The target is a bacterial monooxygenase: MTRRVRVLVWHADLGAPEELLETYHQVSRKMAGTAGLLGNELLRSTTEPGTYVLISEWESLAAFRAWDVSDGHLVTVPLRRFRDPRRPGRPFDICEVDAAY

The starting antibody Fv, with its heavy chain (HC) and light chain (LC) each numbered sequentially: VH: EVHLVESGGALVKPGGSLKLSCAASGFISNILSPSWVRQTPDKRLEWVATITFNGNYKYYPDSVKGQFTISRDNAKNTLYLQMSSLKSEDTAMYYCSIEDDYNKRYWGQGTSVTVSS VL: DVLMTQTPLSLPVSLGDQASISCKSSQSLLYIIDGNVLEWYLQKPGQSPKLLVYKVSKRASGVPDRFSGSGSGTDFTLKISRVEAEDLGTYYCFQQLWLLLAFGGGTKLEIK

Computed backbone of the complex, before any changes:
């Protein structure tokens, strides 16, 4: 049974929250129509100032992996400098949807 | 094409200090996670420092924490490594290694540091 | 911190032999972002490291098909199907998780 996947990427605004948000919009518009992508959201942490989580949802782990290794993945490059440096080894997580209501 | 050139390596006595430089040139739009890596005489490669693109966060392994300081000058596209209290185990070829926005990693040719009495 | 354990440290061969080099990571490399799970480098004397294999199994440009990478999770292998003189040198596995870099201890491929 193929499970949906949520990919979480922590970001820091680095003192420039408007620039992060503008970059997110530009990248997300270019992501429109990506095979297997069900959508994405940018969440602002209410407890960690300057911290944001970009959550994307994919039809399957295989769909995410196919995109992640492709040239289509390069549209996300402008966001990479905002990856949360306070998480130096792992500013991301990849989760399968194990249950939902 | 990106070129990295390290400089500043020398023969120093134990307890001495050195500042290494790495100049980046060529066609590169951004540098995300510049790093210093050293190669000891036994050919081991060892990561020693990483700095974020804006210079605000710096990371070191425990082996050199408090001894080395990485820094950068973005206007000059130059990466630095300040080394202090040098010991014989710090003898190595020091390489800079730079990742661009596209996860392409570049290496310099190295600069030699020898710590010997 | 990720620890990369590489074996053997020295691999004497005759030209034309098959060679196999193992790399083990202290943390699973499954499910990472950017597709750069594990890389293999060759360093010849007097040179900086050169990329051979990236994303576990993809050969870098200009790398002959006698090089193959495989593995998943914590266990990875580089194989050379027929060793040639230009293949001699020291091989390293490498991993980067965002800001942290880790190298295997190296394997010197040398003539018996």
């Amino acid at each position: 049974m193929t499970r949906r996947v949520r990919v979480l990427v922590w970001h820091a605004d680095l003192g420039a929250p408007e620039e992060l948000l503008e970059t997110y919009h530009q990248v997300s518009r270019k992501m429109a129509g990506t095979a297997g992508l069900l959508g994405n959201e940018l969440l602002r942490s209410t407890t960690e100032p300057g911290t944001y989580v970009l959550i994307s949802e994919w039809e399957s782990l295989a769909a995410f992996r196919a995109w992640d290794v492709s040239d289509g993945h390069l549209v996300t490059v402008p966001l990479r400098r905002f990856r949360d440096p306070r998480r130096p080894g792992r500013p991301f997580d990849i989760c399968e949807v194990d249950a939902a209501y | 094409e990106v070129h990295l050139v390290e400089s500043g390596g020398a023969l120093v006595k134990p307890g001495g200090s050195l500042k290494l430089s790495c100049a980046a040139s060529g066609f590169i739009s951004n540098i995300l996670s510049p790093s210093w890596v050293r190669q000891t005489p036994d050919k081991r490669l060892e990561w020693v420092a990483t700095i974020t693109f804006n210079g605000n966060y710096k990371y070191y392994p425990d082996s050199v924490k408090g001894q080395f300081t990485i820094s950068r000058d973005n206007a000059k596209n130059t990466l630095y490594l300040q080394m202090s209290s040098l010991k014989s185990e710090d003898t190595a070829m020091y390489y800079c290694s730079i990742e661009d926005d596209y996860n392409k990693r570049y290496w310099g040719q190295g600069t030699s540091v020898t710590v010997s009495s | 911190d990720v620890l990369m354990t590489q074996t053997p440290l020295s691999l004497p061969v005759s030209l034309g032999d098959q060679a196999s080099i193992s790399c083990k990571s202290s943390q699973s490399l499954l499910y990472i972002i950017d597709g750069n799970v594990l890389e293999w480098y060759l360093q010849k004397p007097g040179q900086s490291p050169k990329l051979l294999v990236y994303k576990v199994s993809k050969r870098a440009s200009g790398v002959p098909d006698r090089f193959s990478g495989s593995g998943s999770g914590t266990d990875f292998t580089l194989k050379i199907s027929r060793v040639e003189a230009e293949d001699l040198g020291t091989y390293y596995c490498f991993q980067q998780l965002w800001l942290l870099l880790a190298f295997g201890g190296g394997t010197k491929l040398e003539i018996k």

All structures and effects on binding here are computed, and none has been tested by experiment.

True or false: HC Phe53Leu + LC Leu99Phe makes the antibody a weaker binder? False; predicted binding barely shifts from that of the starting design, our reference. In CDR-H2, Phe53 lies against target Leu14 and Arg81, whereas the smaller leucine only grazes Arg81. In CDR-L3, Phe99 preserves leucine's contacts with target Pro85 and Pro88, including a hydrogen bond between backbones, which needs no particular side chain. Neither mutation is kept.

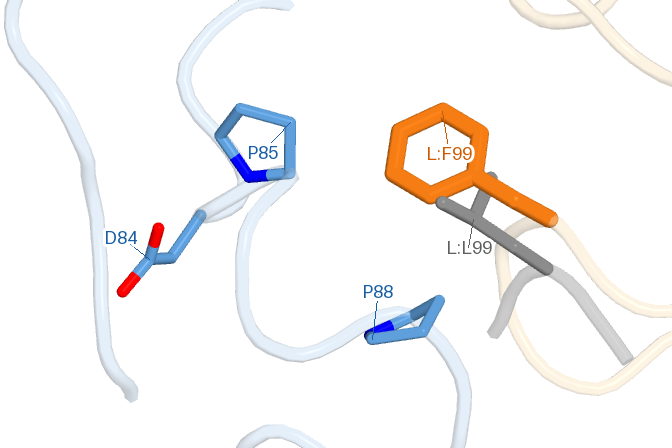
LC Leu99Phe beside target Asp84, Pro85 and Pro88, with the old side chain gray, the new one orange and target residues blue. These views use one predicted model apiece and draw its polar contacts as dashes; the text goes by what most predictions agree on, which may be fewer bonds.

How does HC Asp101Trp + LC Ile33Tyr compare with the reference? Its predicted affinity is a close match. In CDR-H3, Trp101 still touches target Val77 but lacks aspartate's backbone hydrogen bond to Arg80. In CDR-L1, Ile33 nestles against target Val9, Arg83 and Phe92; the larger tyrosine instead meets Trp67, His73, Thr76 and Arg80, and forms a backbone hydrogen bond with Asp68. Gains and losses may cancel, and the reference stays.

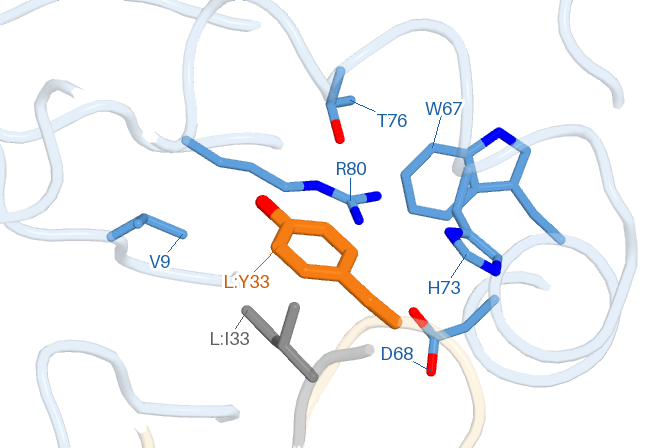
LC Ile33Tyr near target Val9, Trp67, Asp68, His73, Thr76 and Arg80, with the old binder laid onto the new pose.

What is the consequence of HC Phe53Leu + HC Asp101Thr? Greatly reduced predicted binding. The old residues reach target Leu14, Arg81, Val77 and Arg80, but the variant cannot be placed reliably, so its contacts are unknown. Leu53 was tolerated in the first step, which casts suspicion on Thr101 or the combination. Both are dropped.

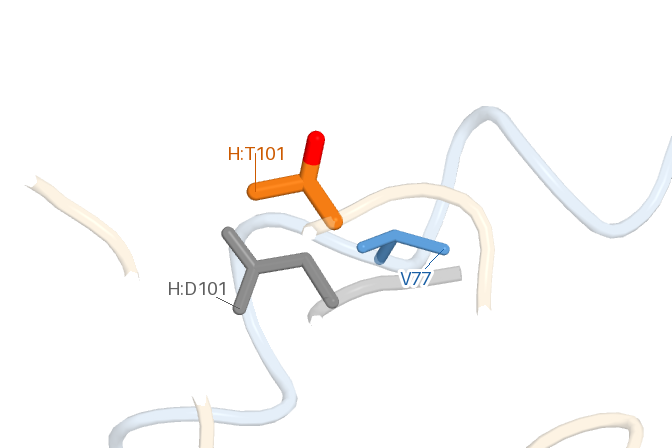
HC Asp101Thr with target Val77.

If LC Val37Asn + LC Leu99Val goes in, is the complex more or less stable? More stable, by prediction. Position 37 in CDR-L1 has no lasting target contact as either residue. The shorter Val99 still touches target Pro88 but gives up Pro85 and the backbone hydrogen bond, while LC Asp34 gains packing against target Arg80. These contacts do not readily explain the gain. The variant becomes the reference.

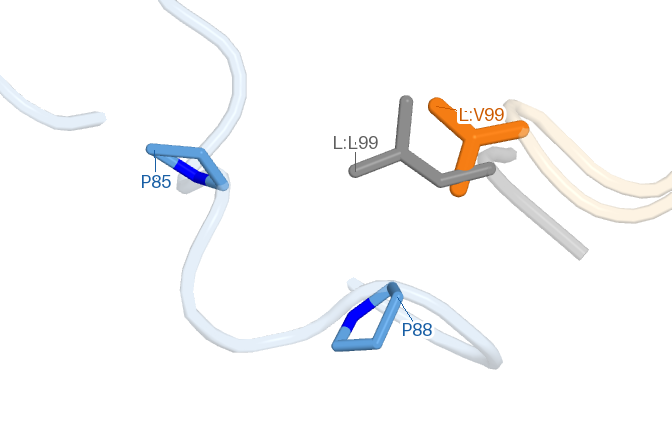
LC Leu99Val beside target Pro85 and Pro88.

Weaker or stronger: the binder with HC Phe53Val + LC Tyr31Ser? Much weaker, the prediction says. Valine loses the ring's contacts with target Leu14 and Arg81. In CDR-L1, Ser31 exchanges tyrosine's backbone hydrogen bond to target Arg90 for a hydrogen bond to Asp68 and contact with Phe92. The pose shifts, and LC Ile33 leaves target Val9. Shrinking two aromatic residues together may remove too much support, and the reference stands.

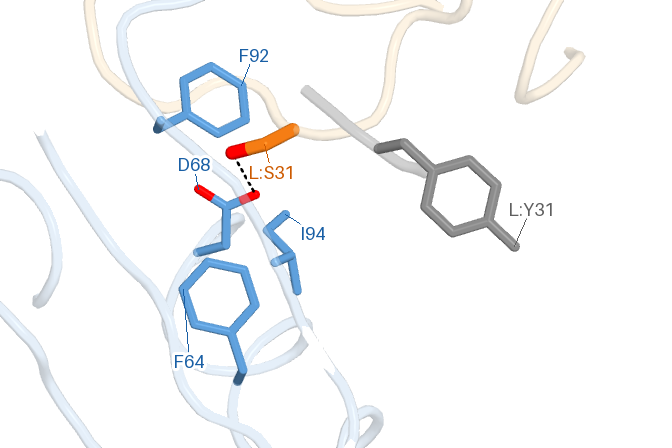
LC Tyr31Ser near target Phe64, Asp68, Phe92 and Ile94, with the old binder laid onto the new pose.

Up, down or flat: binding after HC Asn54Asp + LC Ile32Ser? Up, as modelled. Position 54 in CDR-H2 only brushes target Leu14 either way. In CDR-L1, Ser32 retains the backbone hydrogen bond to target Arg65 but loses isoleucine's packing on Phe92. Elsewhere, LC Lys55 gains a hydrogen bond to the backbone of target Val69. An added negative charge may suit this arginine-rich surface, though neither mutation can be credited alone. Both enter the reference.

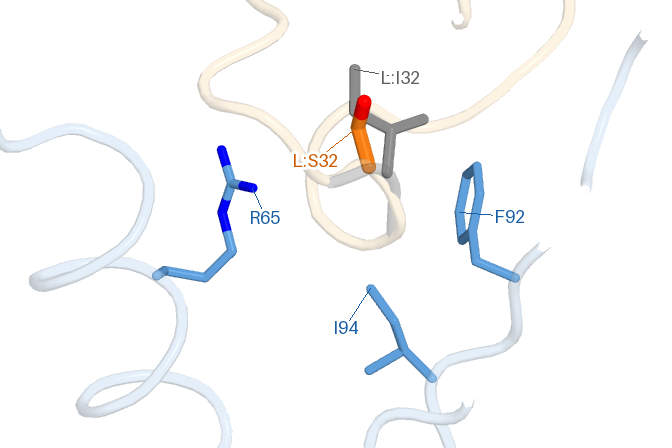
LC Ile32Ser near target Arg65, Phe92 and Ile94.

True or false: LC Leu30Gln + LC Tyr31Asp weakens binding? True, it is predicted to weaken. Gln30 rests against target Arg65, which leucine hardly reached. But where Tyr31 packs against target Ile94, aspartate only skims Arg90, Phe92 and Ile94, and a carboxylate is probably a poor partner for the two hydrophobic residues. LC Ser32 and Asp34 also lose backbone hydrogen bonds to target Arg65 and Asp68, respectively. The pair is discarded.

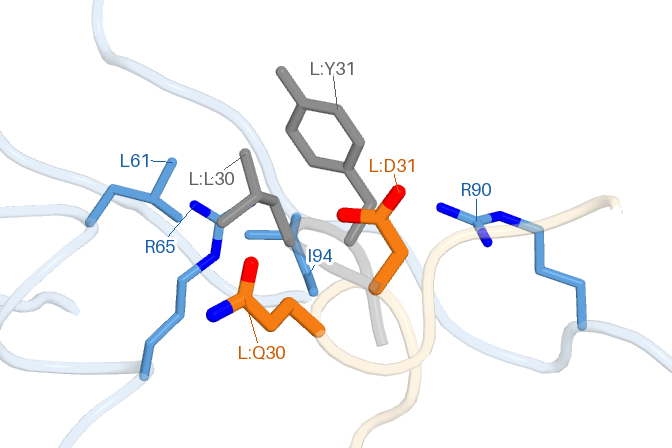
LC Tyr31Asp and LC Leu30Gln among target Leu61, Arg65, Arg90 and Ile94.

How does HC Asn103Pro + LC Val99Leu measure up to the reference? Its computed affinity falls short. Asn103 in CDR-H3 hydrogen-bonds to target Arg80; proline has no polar side chain to do so and makes no steady contact. Leu99 touches target Pro85 in place of valine's Pro88. HC Asp101 also loses its packing on target Val77, so proline may be disturbing the loop. The reference is unchanged.

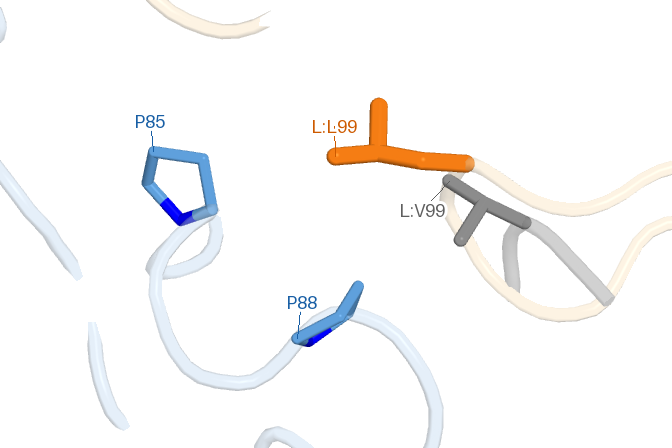
LC Val99Leu beside target Pro85 and Pro88.

What does HC Pro34Met + LC Val99Leu do to binding? It enhances predicted binding. Leu99 again trades target Pro88 for Pro85. Position 34 in CDR-H1 has no steady target contact before or after, but nearby HC Leu32 now packs against target Arg80 and Arg81, and HC Tyr57 regains Arg86. Replacing a rigid proline may let the loop settle. Since Leu99 appears here and in the previous step, its partner mutation seems to decide the difference. This is the new reference.

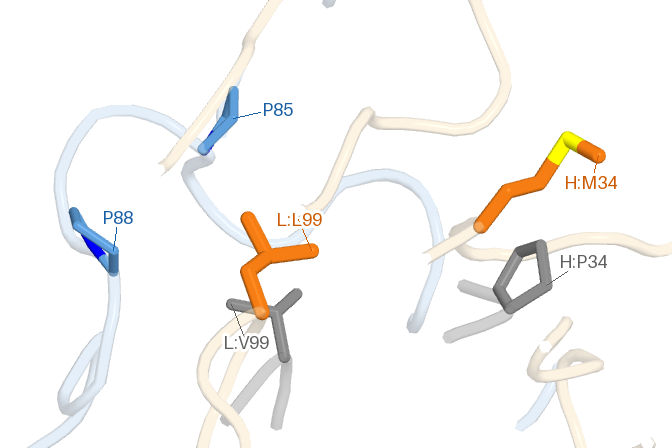
LC Val99Leu and HC Pro34Met, with target Pro85 and Pro88.

With HC Tyr57Arg + LC Gly35Pro, is the complex more or less stable? Far less stable in the model. In CDR-H2, Arg57 keeps tyrosine's contacts with target Pro85 and Arg86, but brings a positive charge close to that arginine. In CDR-L1, Pro35 touches target His73 and loses glycine's backbone hydrogen bond to Asp68; proline has no amide hydrogen to donate. Repulsion and a constrained backbone could both contribute. Neither mutation goes forward.

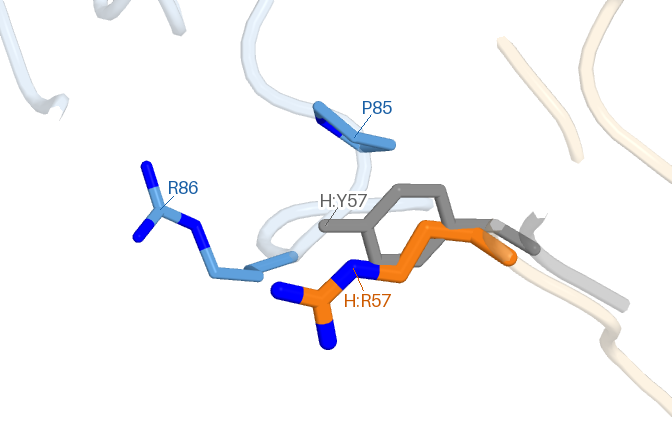
HC Tyr57Arg beside target Pro85 and Arg86.

Is the binder weaker or stronger with HC Tyr102His + LC Ile33Val? Neither; predicted binding is about the same. In CDR-H3, histidine holds on to target Val77 but not Leu74. Val33 keeps target Phe92, loses Val9 and Arg83, and adds a backbone hydrogen bond to His73. A ring replaces a ring and one branched hydrophobic residue replaces another, which may preserve enough of the fit. The reference remains.

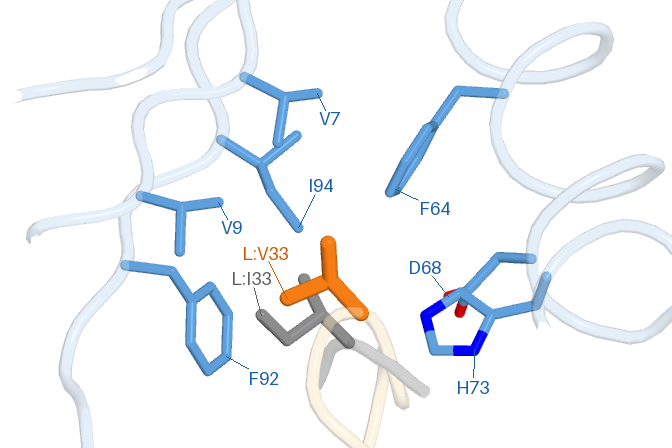
LC Ile33Val among target Val7, Val9, Phe64, Asp68, His73, Phe92 and Ile94.

Does binding go up, go down or stay flat after HC Phe53Tyr + LC Leu100Ile? It is predicted to go down. Tyr53 adds just a hydroxyl, yet loses phenylalanine's contacts with target Leu14 and Arg81. In CDR-L3, Ile100 lies against target Pro88 and Gly89 as leucine does. LC Asp34 also loses its salt bridge to target Arg83. The hydroxyl may fit poorly, though its effect is not isolated. Both mutations are left behind.

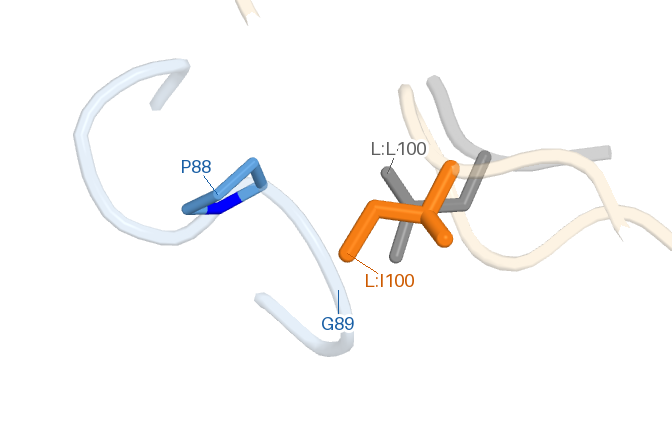
LC Leu100Ile beside target Pro88 and Gly89.

True or false: HC Asn103Pro + LC Ser32His makes a weaker binder? True, according to the prediction. His32 packs against target Phe92 and forms a backbone hydrogen bond with Arg65, more than serine's glancing contacts offer. But Pro103 again forfeits the hydrogen bond to target Arg80, and HC Asp101 loses its own. Two setbacks with Pro103 suggest that this CDR-H3 attachment matters. The reference holds.

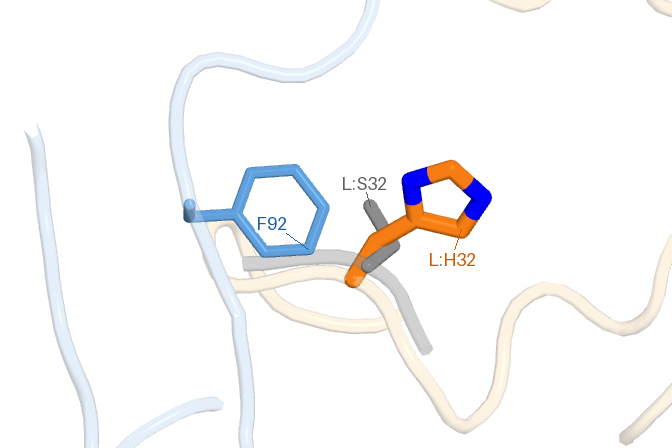
LC Ser32His beside target Phe92.

Where does HC Tyr57Pro + LC Tyr31Phe stand against the reference? Far below it in predicted affinity. Pro57 retains target Pro85 but loses Arg86, and may distort CDR-H2. Phe31 packs against target Leu61, Phe64, Arg65, Asp68 and Ile94, whereas tyrosine in this reference only grazes Phe92 and Ile94. Meanwhile LC Ile33 slips off target Val9 and Arg83. Richer contact at one position need not improve the whole, and the pair is set aside.

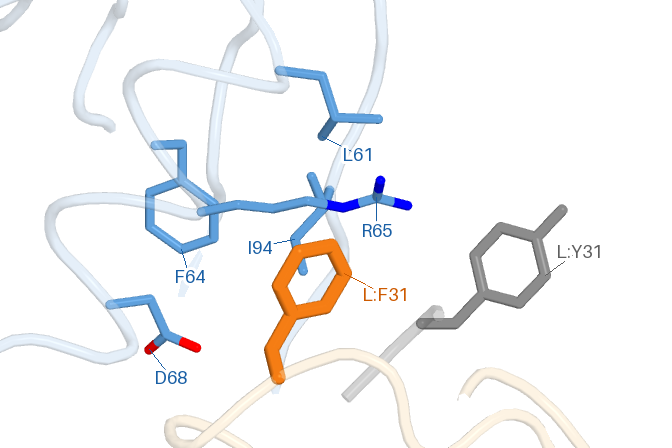
LC Tyr31Phe among target Leu61, Phe64, Arg65, Asp68 and Ile94, with the old binder laid onto the new pose.

How would you sum up the effect of LC Gly35Leu + LC Leu99Gln? Reduced binding, as computed. Leu35 touches target Val69 but loses glycine's backbone hydrogen bond to Asp68, and LC Asp34 now sits near the like charge of target Asp68. Gln99 swaps packing on target Pro85 for a hydrogen bond between its backbone and that of Pro88. Glycine may permit a turn that bulkier residues cannot make. Neither mutation is adopted.

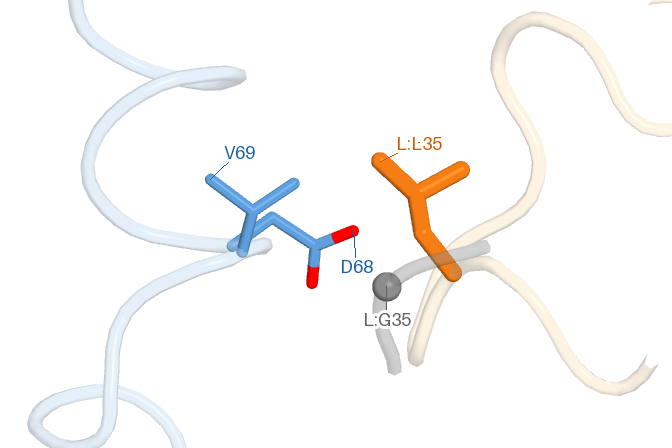
LC Gly35Leu near target Asp68 and Val69.

If HC Tyr57Ile + HC Tyr102Ala goes in, is the complex more or less stable? Much less stable, by prediction. Ile57 keeps target Pro85 but not Arg86. Ala102 loses target Leu74 and Val77 and barely reaches Arg80. Removing two broad rings probably costs too much packing, so the reference stays.

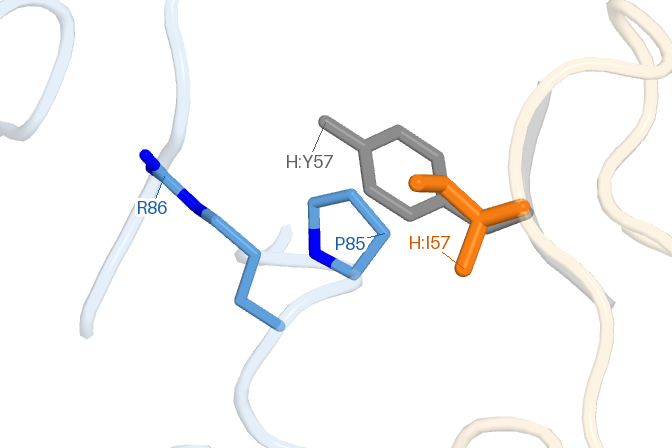
HC Tyr57Ile beside target Pro85 and Arg86.

The best design overall carries HC Pro34Met + HC Asn54Asp + LC Ile32Ser + LC Val37Asn, with LC position 99 back at leucine. It is predicted to bind far better than the start, with a confidently modelled interface.

Its sequence is: VH: EVHLVESGGALVKPGGSLKLSCAASGFISNILSMSWVRQTPDKRLEWVATITFDGNYKYYPDSVKGQFTISRDNAKNTLYLQMSSLKSEDTAMYYCSIEDDYNKRYWGQGTSVTVSS VL: DVLMTQTPLSLPVSLGDQASISCKSSQSLLYSIDGNNLEWYLQKPGQSPKLLVYKVSKRASGVPDRFSGSGSGTDFTLKISRVEAEDLGTYYCFQQLWLLLAFGGGTKLEIK

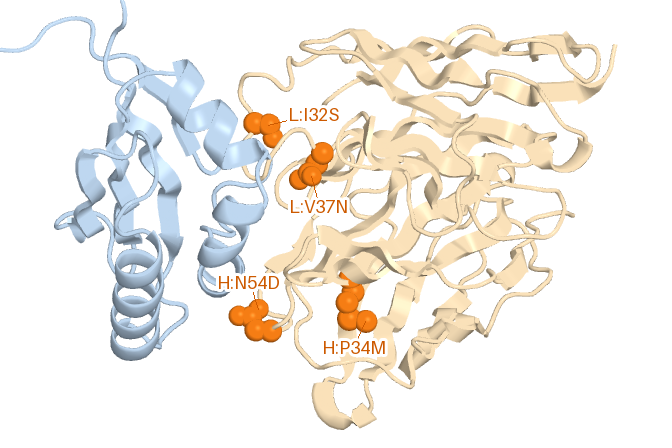
The whole final complex, with the target pale blue, the binder pale orange and side chains that differ from the start as orange spheres.

The predictions favor a binder that meets the target's arginines with acidic and polar groups: LC Asp34 forms salt bridges with target Arg80 and Arg83, while HC Asn103 and the backbone of HC Asp101 hydrogen-bond to Arg80. Around these, they favor hydrophobic packing. HC Leu32 covers target Arg80 and Arg81, HC Phe53 meets Leu14 and Arg81, HC Tyr102 meets Leu74 and Val77, and LC Ile33 meets Val9 and Phe92. The proline-rich target loop from Asp84 to Pro91 is held by the rings of HC Tyr57, HC Tyr59 and LC Trp98 and by the leucines of CDR-L3.

There appears to be some latitude for hydrophobic residues at LC 33 and 99, and for histidine at HC 102. The predictions argue against proline at HC 103, a positive charge at HC 57, and replacing HC Tyr57, LC Tyr31 or LC Gly35, although every such mutation came with a partner. They favor preserving this core and adjusting its margins, since all four retained mutations sit at positions with little or no direct target contact in the final model.